Side-chain substitutions in a minibinder against NT5C

The target is an archaeal protein annotated as cytosolic 5' deoxy(pyrimidine) nucleotidase, type C (NT5C), or possibly one domain of it: MKIGIDIDGVISNFVKTFARIVKNKYEIALKEEEIFCHDLFQVLGIPEEEAKELIRETLTQDLTLIPRARWGINELKQEHEIYLISARFKDLTTITENWLKSKKIPYDKILYLDEGNKHQASLQLDVIIEDNLKDAIGWLGKVKEILIFDHPWNRSLDVKKSFHRVRNWSEIVEFVKLASKITCSTHYSSTT

The starting design is a minibinder of 64 residues: NRAIRRKIRQLIELIMLVERKMREAGGDEGSEERKEMQDVLEDLRQALARAIAIAIARQRRDDQ

Predicted starting complex, target first:
């Protein structure tokens, strides 16, 4: 299968580093549970351009991984094509790819697409893994399966018909294995 | 209270996003995409109704 994966909030622990930078600049101890939406300028009550600069600063740091992200992607890569689909600023592609290499994250292709426009990728993905509800909504009818990586900022919506919520990388790997077996079993069960 | 009002705002923004996408997809597409957007829109509206009910209940308790 072709598996699309968002970077920040799925592979990178963006919020951990972002919270540290916010504390240093604004003296605000930001907890993950207090991040109620993906639009960080709304969370902080600051101008959007100021939030973009904080995001840019965060993306230049040595971000840590979401637990078991490296393991999970290596498991998927054994049988599937891995496409990283990122809304990171396009002038940060070298920093991003150096960071992925330093964390030993394997992938077949990386695409940098504007936020809200990720679904314009003509890759015909089977699965997309997102943490942002606006991006997840953009994928409706464009991909077979939409996984939402559980975070406080995406818990306002629990639509089991259209989205599959996953809490960790083990659940992603299990879901993809089951989805792959169902497709394969349908083809082979007619011959055995 | 501040948390629930933010959740309400977020739900309204998501509803508006889905409604815009449905208009852009046009009325002639009895497609799976339109059906999925309708399902999401219904669930968002139900979530919004629940959030508003909670906000009203909390406001009444705070006014006592």
């Amino acid at each position: 299968m072709k598996i699309g994966i968002d970077i920040d909030g799925v592979i990178s622990n963006f919020v951990k580093t972002f919270a540290r930078i916010v504390k240093n600049k604004y003296e605000i101890a930001l907890k993950e549970e207090e991040i109620f939406c993906h639009d960080l300028f709304q969370v902080l009550g600051i101008p959007e351009e100021e939030a973009k600069e904080l995001i840019r600063e965060t993306l230049t740091q040595d971000l840590t991984l979401i637990p078991r992200a490296r393991w999970g992607i290596n498991e998927l890569k054994q049988e599937h094509e891995i496409y990283l689909i990122s809304a990171r600023f396009k002038d940060l592609t070298t920093i991003t790819e150096n960071w992925l290499k330093s964390k030993k994250i394997p992938y077949d292709k990386i695409l940098y697409l504007d936020e809200g426009n990720k679904h314009q990728a003509s890759l015909q993905l089977d699965v997309i893994i997102e943490d942002n509800l606006k991006d997840a909504i953009g994928w409706l009818g464009k991909v077979k399966e939409i996984l939402i990586f559980d975070h406080p900022w995406n818990r306002s919506l629990d639509v089991k018909k259209s989205f599959h919520r996953v809490r960790n990388w083990s659940e992603i790997v299990e879901f993809v294995k089951l989805a792959s077996k169902i497709t394969c079993s349908t083809h082979y069960s007619s011959t055995t | 209270n501040r948390a629930i009002r933010r959740k309400i705002r977020q739900l309204i923004e998501l509803i508006m996003l889905v409604e815009r996408k449905m208009r852009e997809a046009g009325g002639d597409e009895g497609s799976e995409e339109r059906k999925e957007m309708q399902d999401v829109l219904e669930d968002l509206r139900q979530a919004l109704a629940r959030a508003i009910a909670i906000a009203i209940a909390r406001q009444r308790r705070d006014d006592q």

The site spans helices and loops of the target. The binder's first helix runs from target Phe36 and Cys37, past Ser156, to a helical patch formed by Leu133, Lys134 and Ile137. Its second helix covers the target's loop residues Leu140, Leu157 and Val159. All structures and binding outcomes described here are computed, and none is measured. Each variant is made from the best design so far, called the incumbent, and compared with it.

1. Glutamate 36 to aspartate and leucine 44 to histidine alter the binder's second helix. The glutamate hydrogen-bonds to the backbone of target Gly141, and the leucine rests on target Leu157. After these substitutions, the binder is predicted to hold the target far more loosely, and both are discarded. No reliable pose emerges, but a shorter reach at 36 or a polar ring against a hydrophobic partner could be responsible.

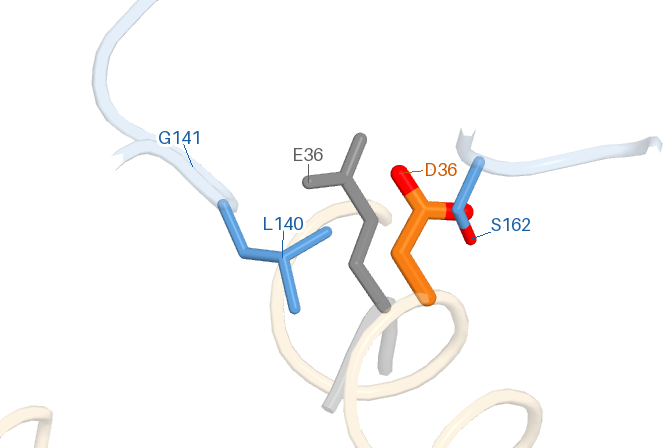
Glutamate 36 to aspartate near target Leu140, Gly141 and Ser162, with the old side chain gray, the new one orange and target residues blue. These views use one predicted model apiece and draw its polar contacts as dashes; the text follows the consensus of the predictions, so the two can differ.

2. This variant combines glutamine 10 to asparagine, leucine 14 to phenylalanine, valine 18 to threonine and leucine 44 to isoleucine. The glutamine hydrogen-bonds to target Ser156 and the Trp153 backbone, while the other three cover target Leu133, Ile137 and Leu157. The set renders the modelled binder less sticky, and the incumbent stays. The pose is uncertain, although the result suggests that even related side chains can be poor replacements when their length or shape differs.

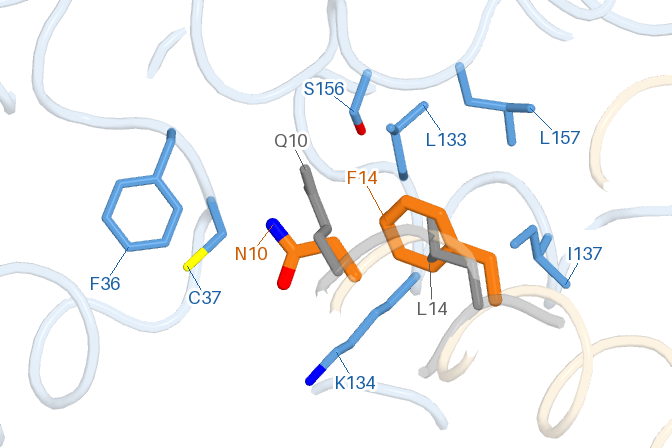
Leucine 14 to phenylalanine and glutamine 10 to asparagine, with target Cys37, Leu133, Ile137 and Ser156.

3. Aspartate 39 to serine changes a binder residue that only grazes target Lys161 and Ser162. Predicted affinity holds about steady, and the substitution is not kept. Serine makes the same marginal contacts, so the acidic charge probably contributes little here.

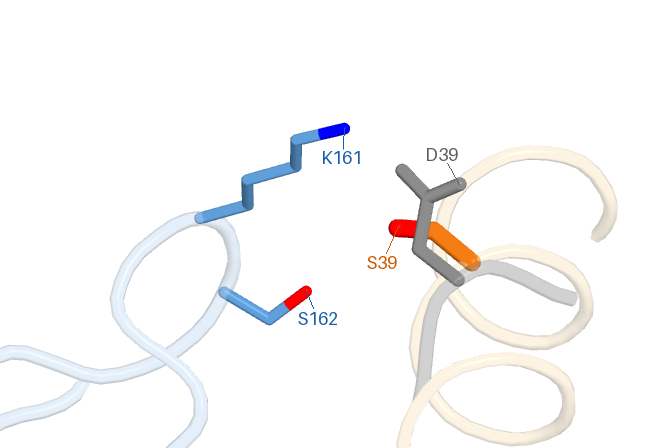
Aspartate 39 to serine beside target Lys161 and Ser162.

4. Lysine 7 to tyrosine, arginine 9 to leucine, leucine 14 to asparagine and aspartate 43 to glycine come together. On the target, the lysine meets Ser156, the arginine brushes Gln42, the leucine covers Leu133 and Ile137, and the aspartate touches Val159. The binder is expected to hold on more loosely, and the variant is dropped. It cannot be placed with confidence. A polar amide on the hydrophobic patch and a helix-loosening glycine are both plausible causes.

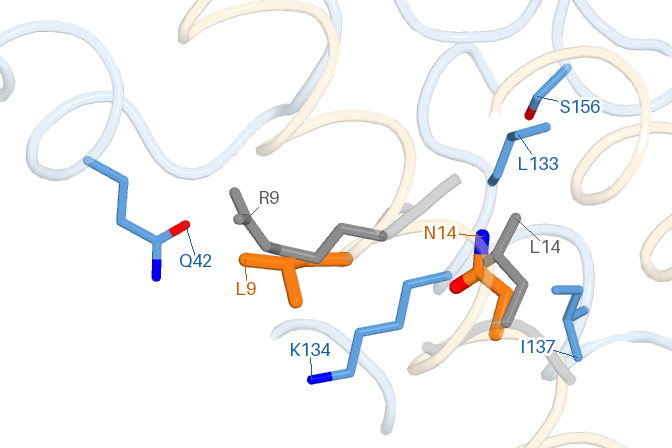
Leucine 14 to asparagine and arginine 9 to leucine, with target Gln42, Leu133 and Ile137.

5. The second helix receives glutamate 36 to isoleucine, glutamine 38 to alanine, aspartate 43 to glutamate and alanine 51 to arginine. Of the old residues, only binder Glu36 and Asp43 have steady partners, target Gly141 and Val159 respectively. The substitutions render the binder stickier in the prediction, and all four are carried forward. Binder Ile36 now lies against target Leu140, Glu43 keeps its predecessor's partner, and several first-helix contacts change. Hydrophobic packing at 36 may be worth more than the former hydrogen bond, though this variant does not isolate it.

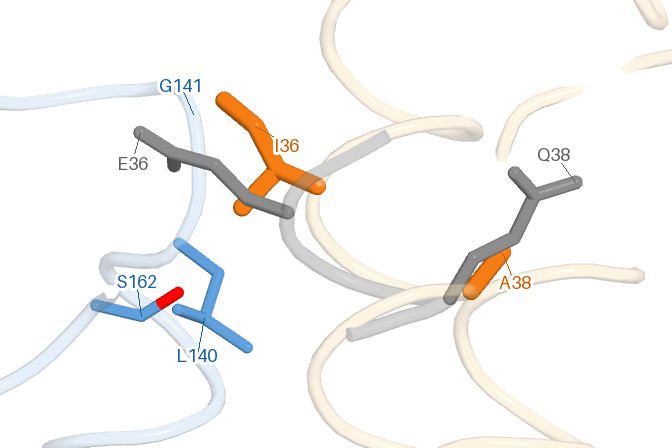
Glutamate 36 to isoleucine and glutamine 38 to alanine, with target Leu140, Gly141 and Ser162.

6. Arginine 6 to methionine replaces a side chain lying against target Phe36. Under this substitution, computed affinity goes up, and the variant becomes the incumbent. Methionine touches both Phe36 and Val43 of the target, a nonpolar pair that probably suits a flexible, uncharged chain. Binder Ala3 also reaches that ring, and binder Arg2 hydrogen-bonds to the target backbone at Gln42 and Val43.

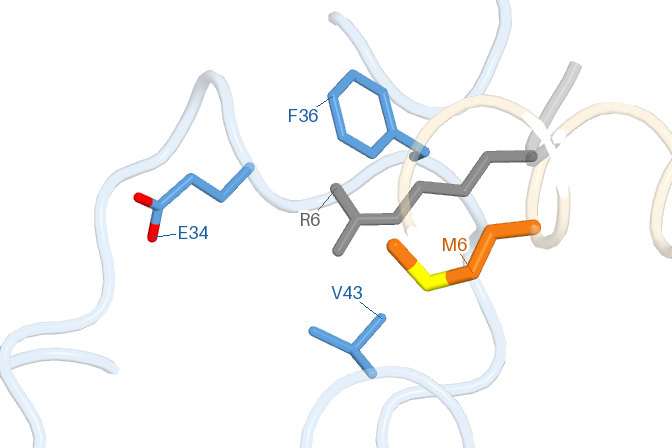
Arginine 6 to methionine among target Glu34, Phe36 and Val43.

7. Isoleucine 36 to valine removes one carbon from the residue covering target Leu140. The binder is predicted to hold on more loosely, so isoleucine stays. Valine still reaches the target leucine but presumably buries less of it. Binder Arg2 and Lys21 each also lose a contact.

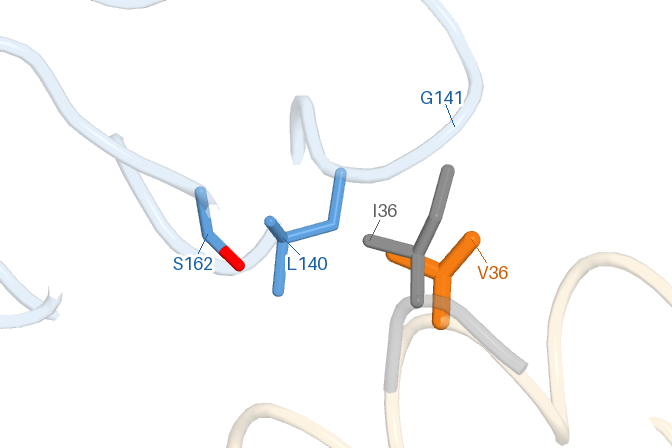
Isoleucine 36 to valine near target Leu140, Gly141 and Ser162.

8. Lysine 7 to isoleucine changes a residue that by now leans on target Phe36. It renders the modelled binder stickier and is retained. Isoleucine has the same partner, so the contacts alone do not explain the gain. A compact hydrocarbon may simply suit the ring better than a long, charged chain.

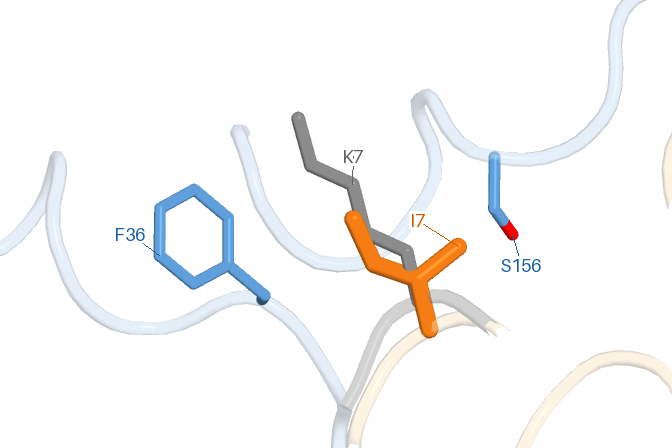
Lysine 7 to isoleucine with target Phe36 and Ser156.

9. This variant carries isoleucine 7 to tryptophan, glutamate 13 to histidine, glutamate 33 to asparagine and isoleucine 36 to lysine. The isoleucines cover target Phe36 and Leu140, while the glutamates form a hydrogen bond to target Gln42 and a salt bridge to target Lys142. Predicted affinity goes down sharply, and none is kept. Each new residue finds a partner, but binder Lys36 contacts target Ser162 instead of Leu140, and binder Gln10 loses its bond to target Ser156. Uncovering the target leucine is a likely part of the cost.

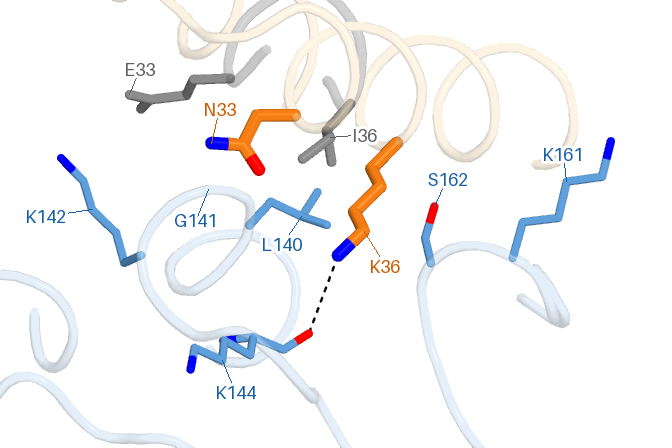
Isoleucine 36 to lysine and glutamate 33 to asparagine, with target Leu140, Gly141, Lys142 and Ser162.

10. Isoleucine 7 to valine, leucine 11 to phenylalanine, glutamate 13 to glutamine and alanine 47 to leucine are combined. The first two old residues touch target Phe36 and Ser156 respectively. The glutamate bonds to target Gln42 near the like-charged Asp39, and the alanine skims target Ser156. The binder is expected to hold on about as tightly as the incumbent, which stays. Binder Phe11 and Leu47 add packing against target Leu157 and Val159, while binder Gln10 trades its bonds to target Trp153 and Ser156 for one to the Phe36 backbone. Gains and losses may cancel.

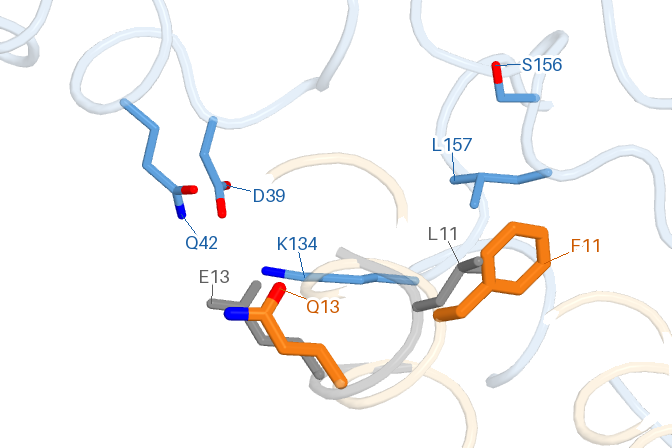
Glutamate 13 to glutamine and leucine 11 to phenylalanine, with target Asp39, Gln42, Ser156 and Leu157.

11. Arginine 2 to methionine and glutamate 33 to glutamine replace a hydrogen-bond donor to the target's Val43 backbone and the salt-bridge partner of target Lys142. The pair renders the modelled binder no more or less sticky and is not adopted. Both interactions disappear, which suggests that they add little, perhaps because water competes for them.

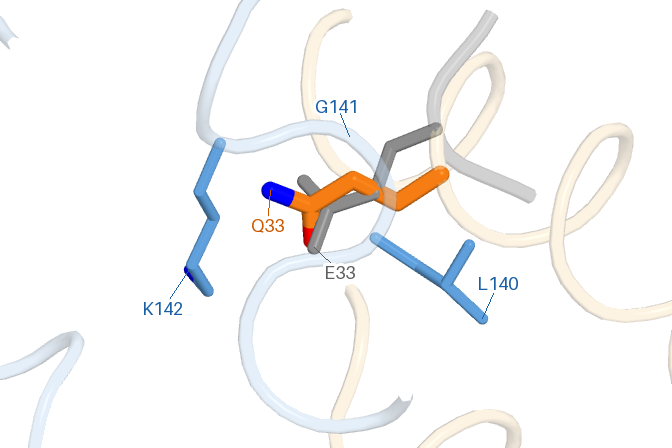
Glutamate 33 to glutamine beside target Leu140, Gly141 and Lys142.

12. Leucine 14 to methionine, leucine 17 to phenylalanine and valine 18 to lysine alter residues gathered around target Ile137, and leucine 44 to asparagine alters the partner of target Leu157. Computed affinity falls steeply, and the incumbent stands. With no trustworthy pose, the cause is uncertain, but placing charged and polar groups against these hydrophobic surfaces is probably costly.

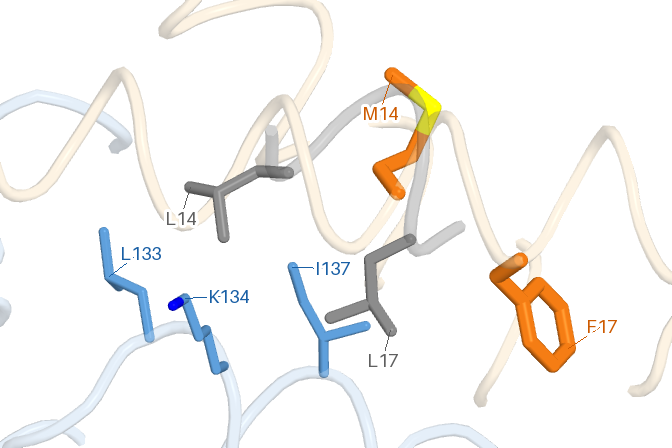
Leucine 14 to methionine and leucine 17 to phenylalanine, laid onto the earlier design's pose beside target Leu133, Lys134 and Ile137.

13. Leucine 11 to tryptophan enlarges a residue resting on target Ser156. After this substitution, the binder is predicted to hold on more loosely, and leucine remains. Tryptophan keeps the contact and even adds a hydrogen bond to the serine's backbone, so the contacts do not account for the loss. Its bulk may be difficult to accommodate.

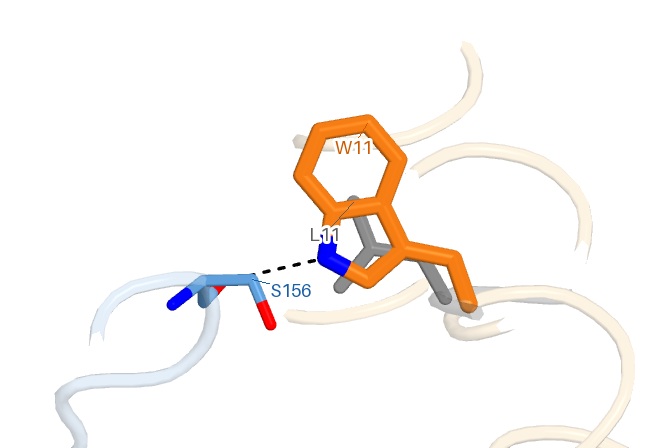
Leucine 11 to tryptophan against target Ser156.

14. Lysine 21 to methionine and leucine 44 to alanine change residues touching target Gly138 and Leu157 respectively. Together they render the binder stickier in the prediction, and both are kept. Methionine spans target Ile137 and Gly138, alanine still meets target Leu157, and binder Val40 gains a contact with target Val159. The methionine may extend the hydrophobic patch, or the alanine may let the second helix settle closer, but their effects cannot be separated.

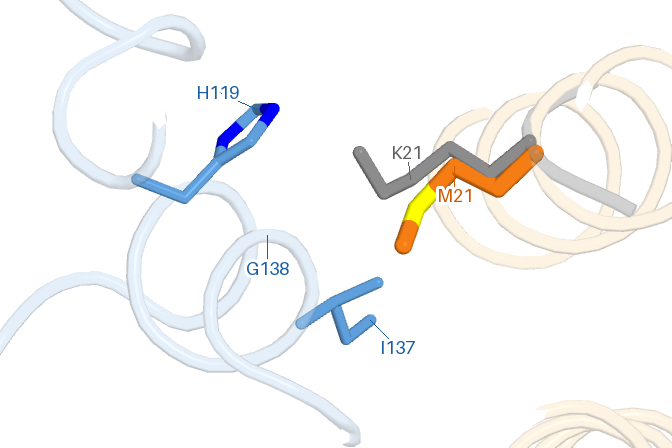
Lysine 21 to methionine with target His119, Ile137 and Gly138.

15. Isoleucine 7 to serine and glutamate 13 to tyrosine replace partners of target Phe36 and Gln42 respectively. Under these substitutions, predicted affinity goes down, and the variant is set aside. The pose shifts, and tyrosine hydrogen-bonds to target Asp39 while touching Cys37 and Leu133. Serine has no steady partner, however, and binder Arg2, Ala3 and Met6 lose contacts with target Phe36 or Val43. Those losses probably outweigh what the tyrosine adds.

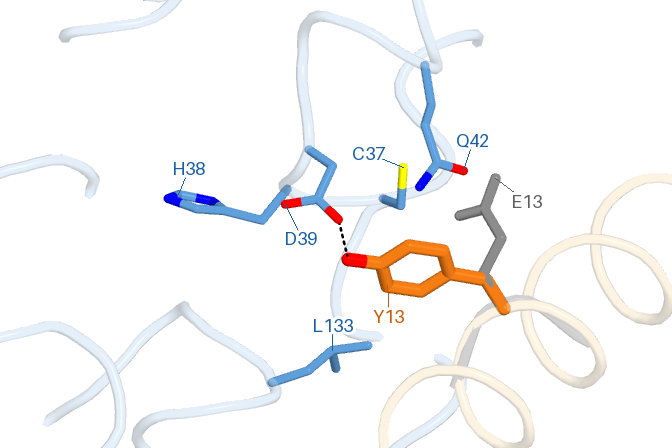
Glutamate 13 to tyrosine, with the old binder laid onto the new pose near target Cys37, Asp39, Gln42 and Leu133.

The best design overall is variant 14, which also inherits the substitutions of variants 5, 6 and 8. Its interface is modelled with confidence, and it is predicted to bind far better than the starting design: NRAIRMIIRQLIELIMLVERMMREAGGDEGSEERKIMADVLEEARQALARRIAIAIARQRRDDQ

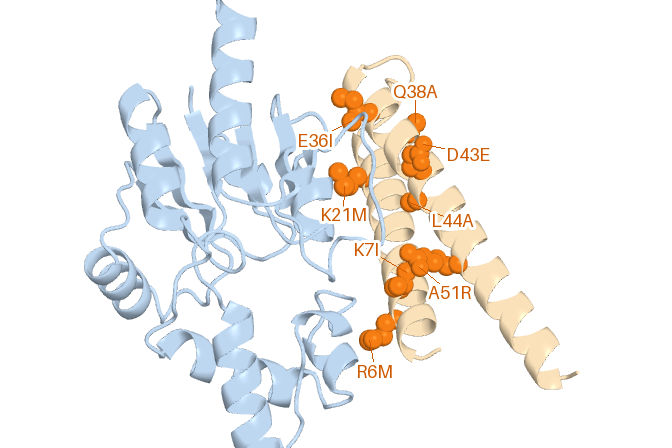
The final complex, with the target pale blue, the binder pale orange and side chains that differ from the start as orange spheres.

The predictions favor nonpolar side chains of moderate size over three areas of the target. Binder Met6 and Ile7 cover the patch formed by target Phe36 and Val43. Binder Leu14, Leu17, Val18 and Met21 surround target Ile137. Binder Ile36, Val40 and Ala44 meet target Leu140, Val159 and Leu157, with isoleucine preferred to valine at 36 and alanine sufficient at 44. Among polar contacts, the bonds from binder Gln10 to target Trp153 and Ser156 appear worth keeping, although they are never tested alone, whereas the charges at binder positions 2, 33 and 39 seem dispensable.

The predictions disfavor tryptophan at binder position 11 and a return to charged residues at 6 and 7. On the weaker evidence of combined substitutions, they also disfavor polar or charged side chains at 14, 18, 36 and 44.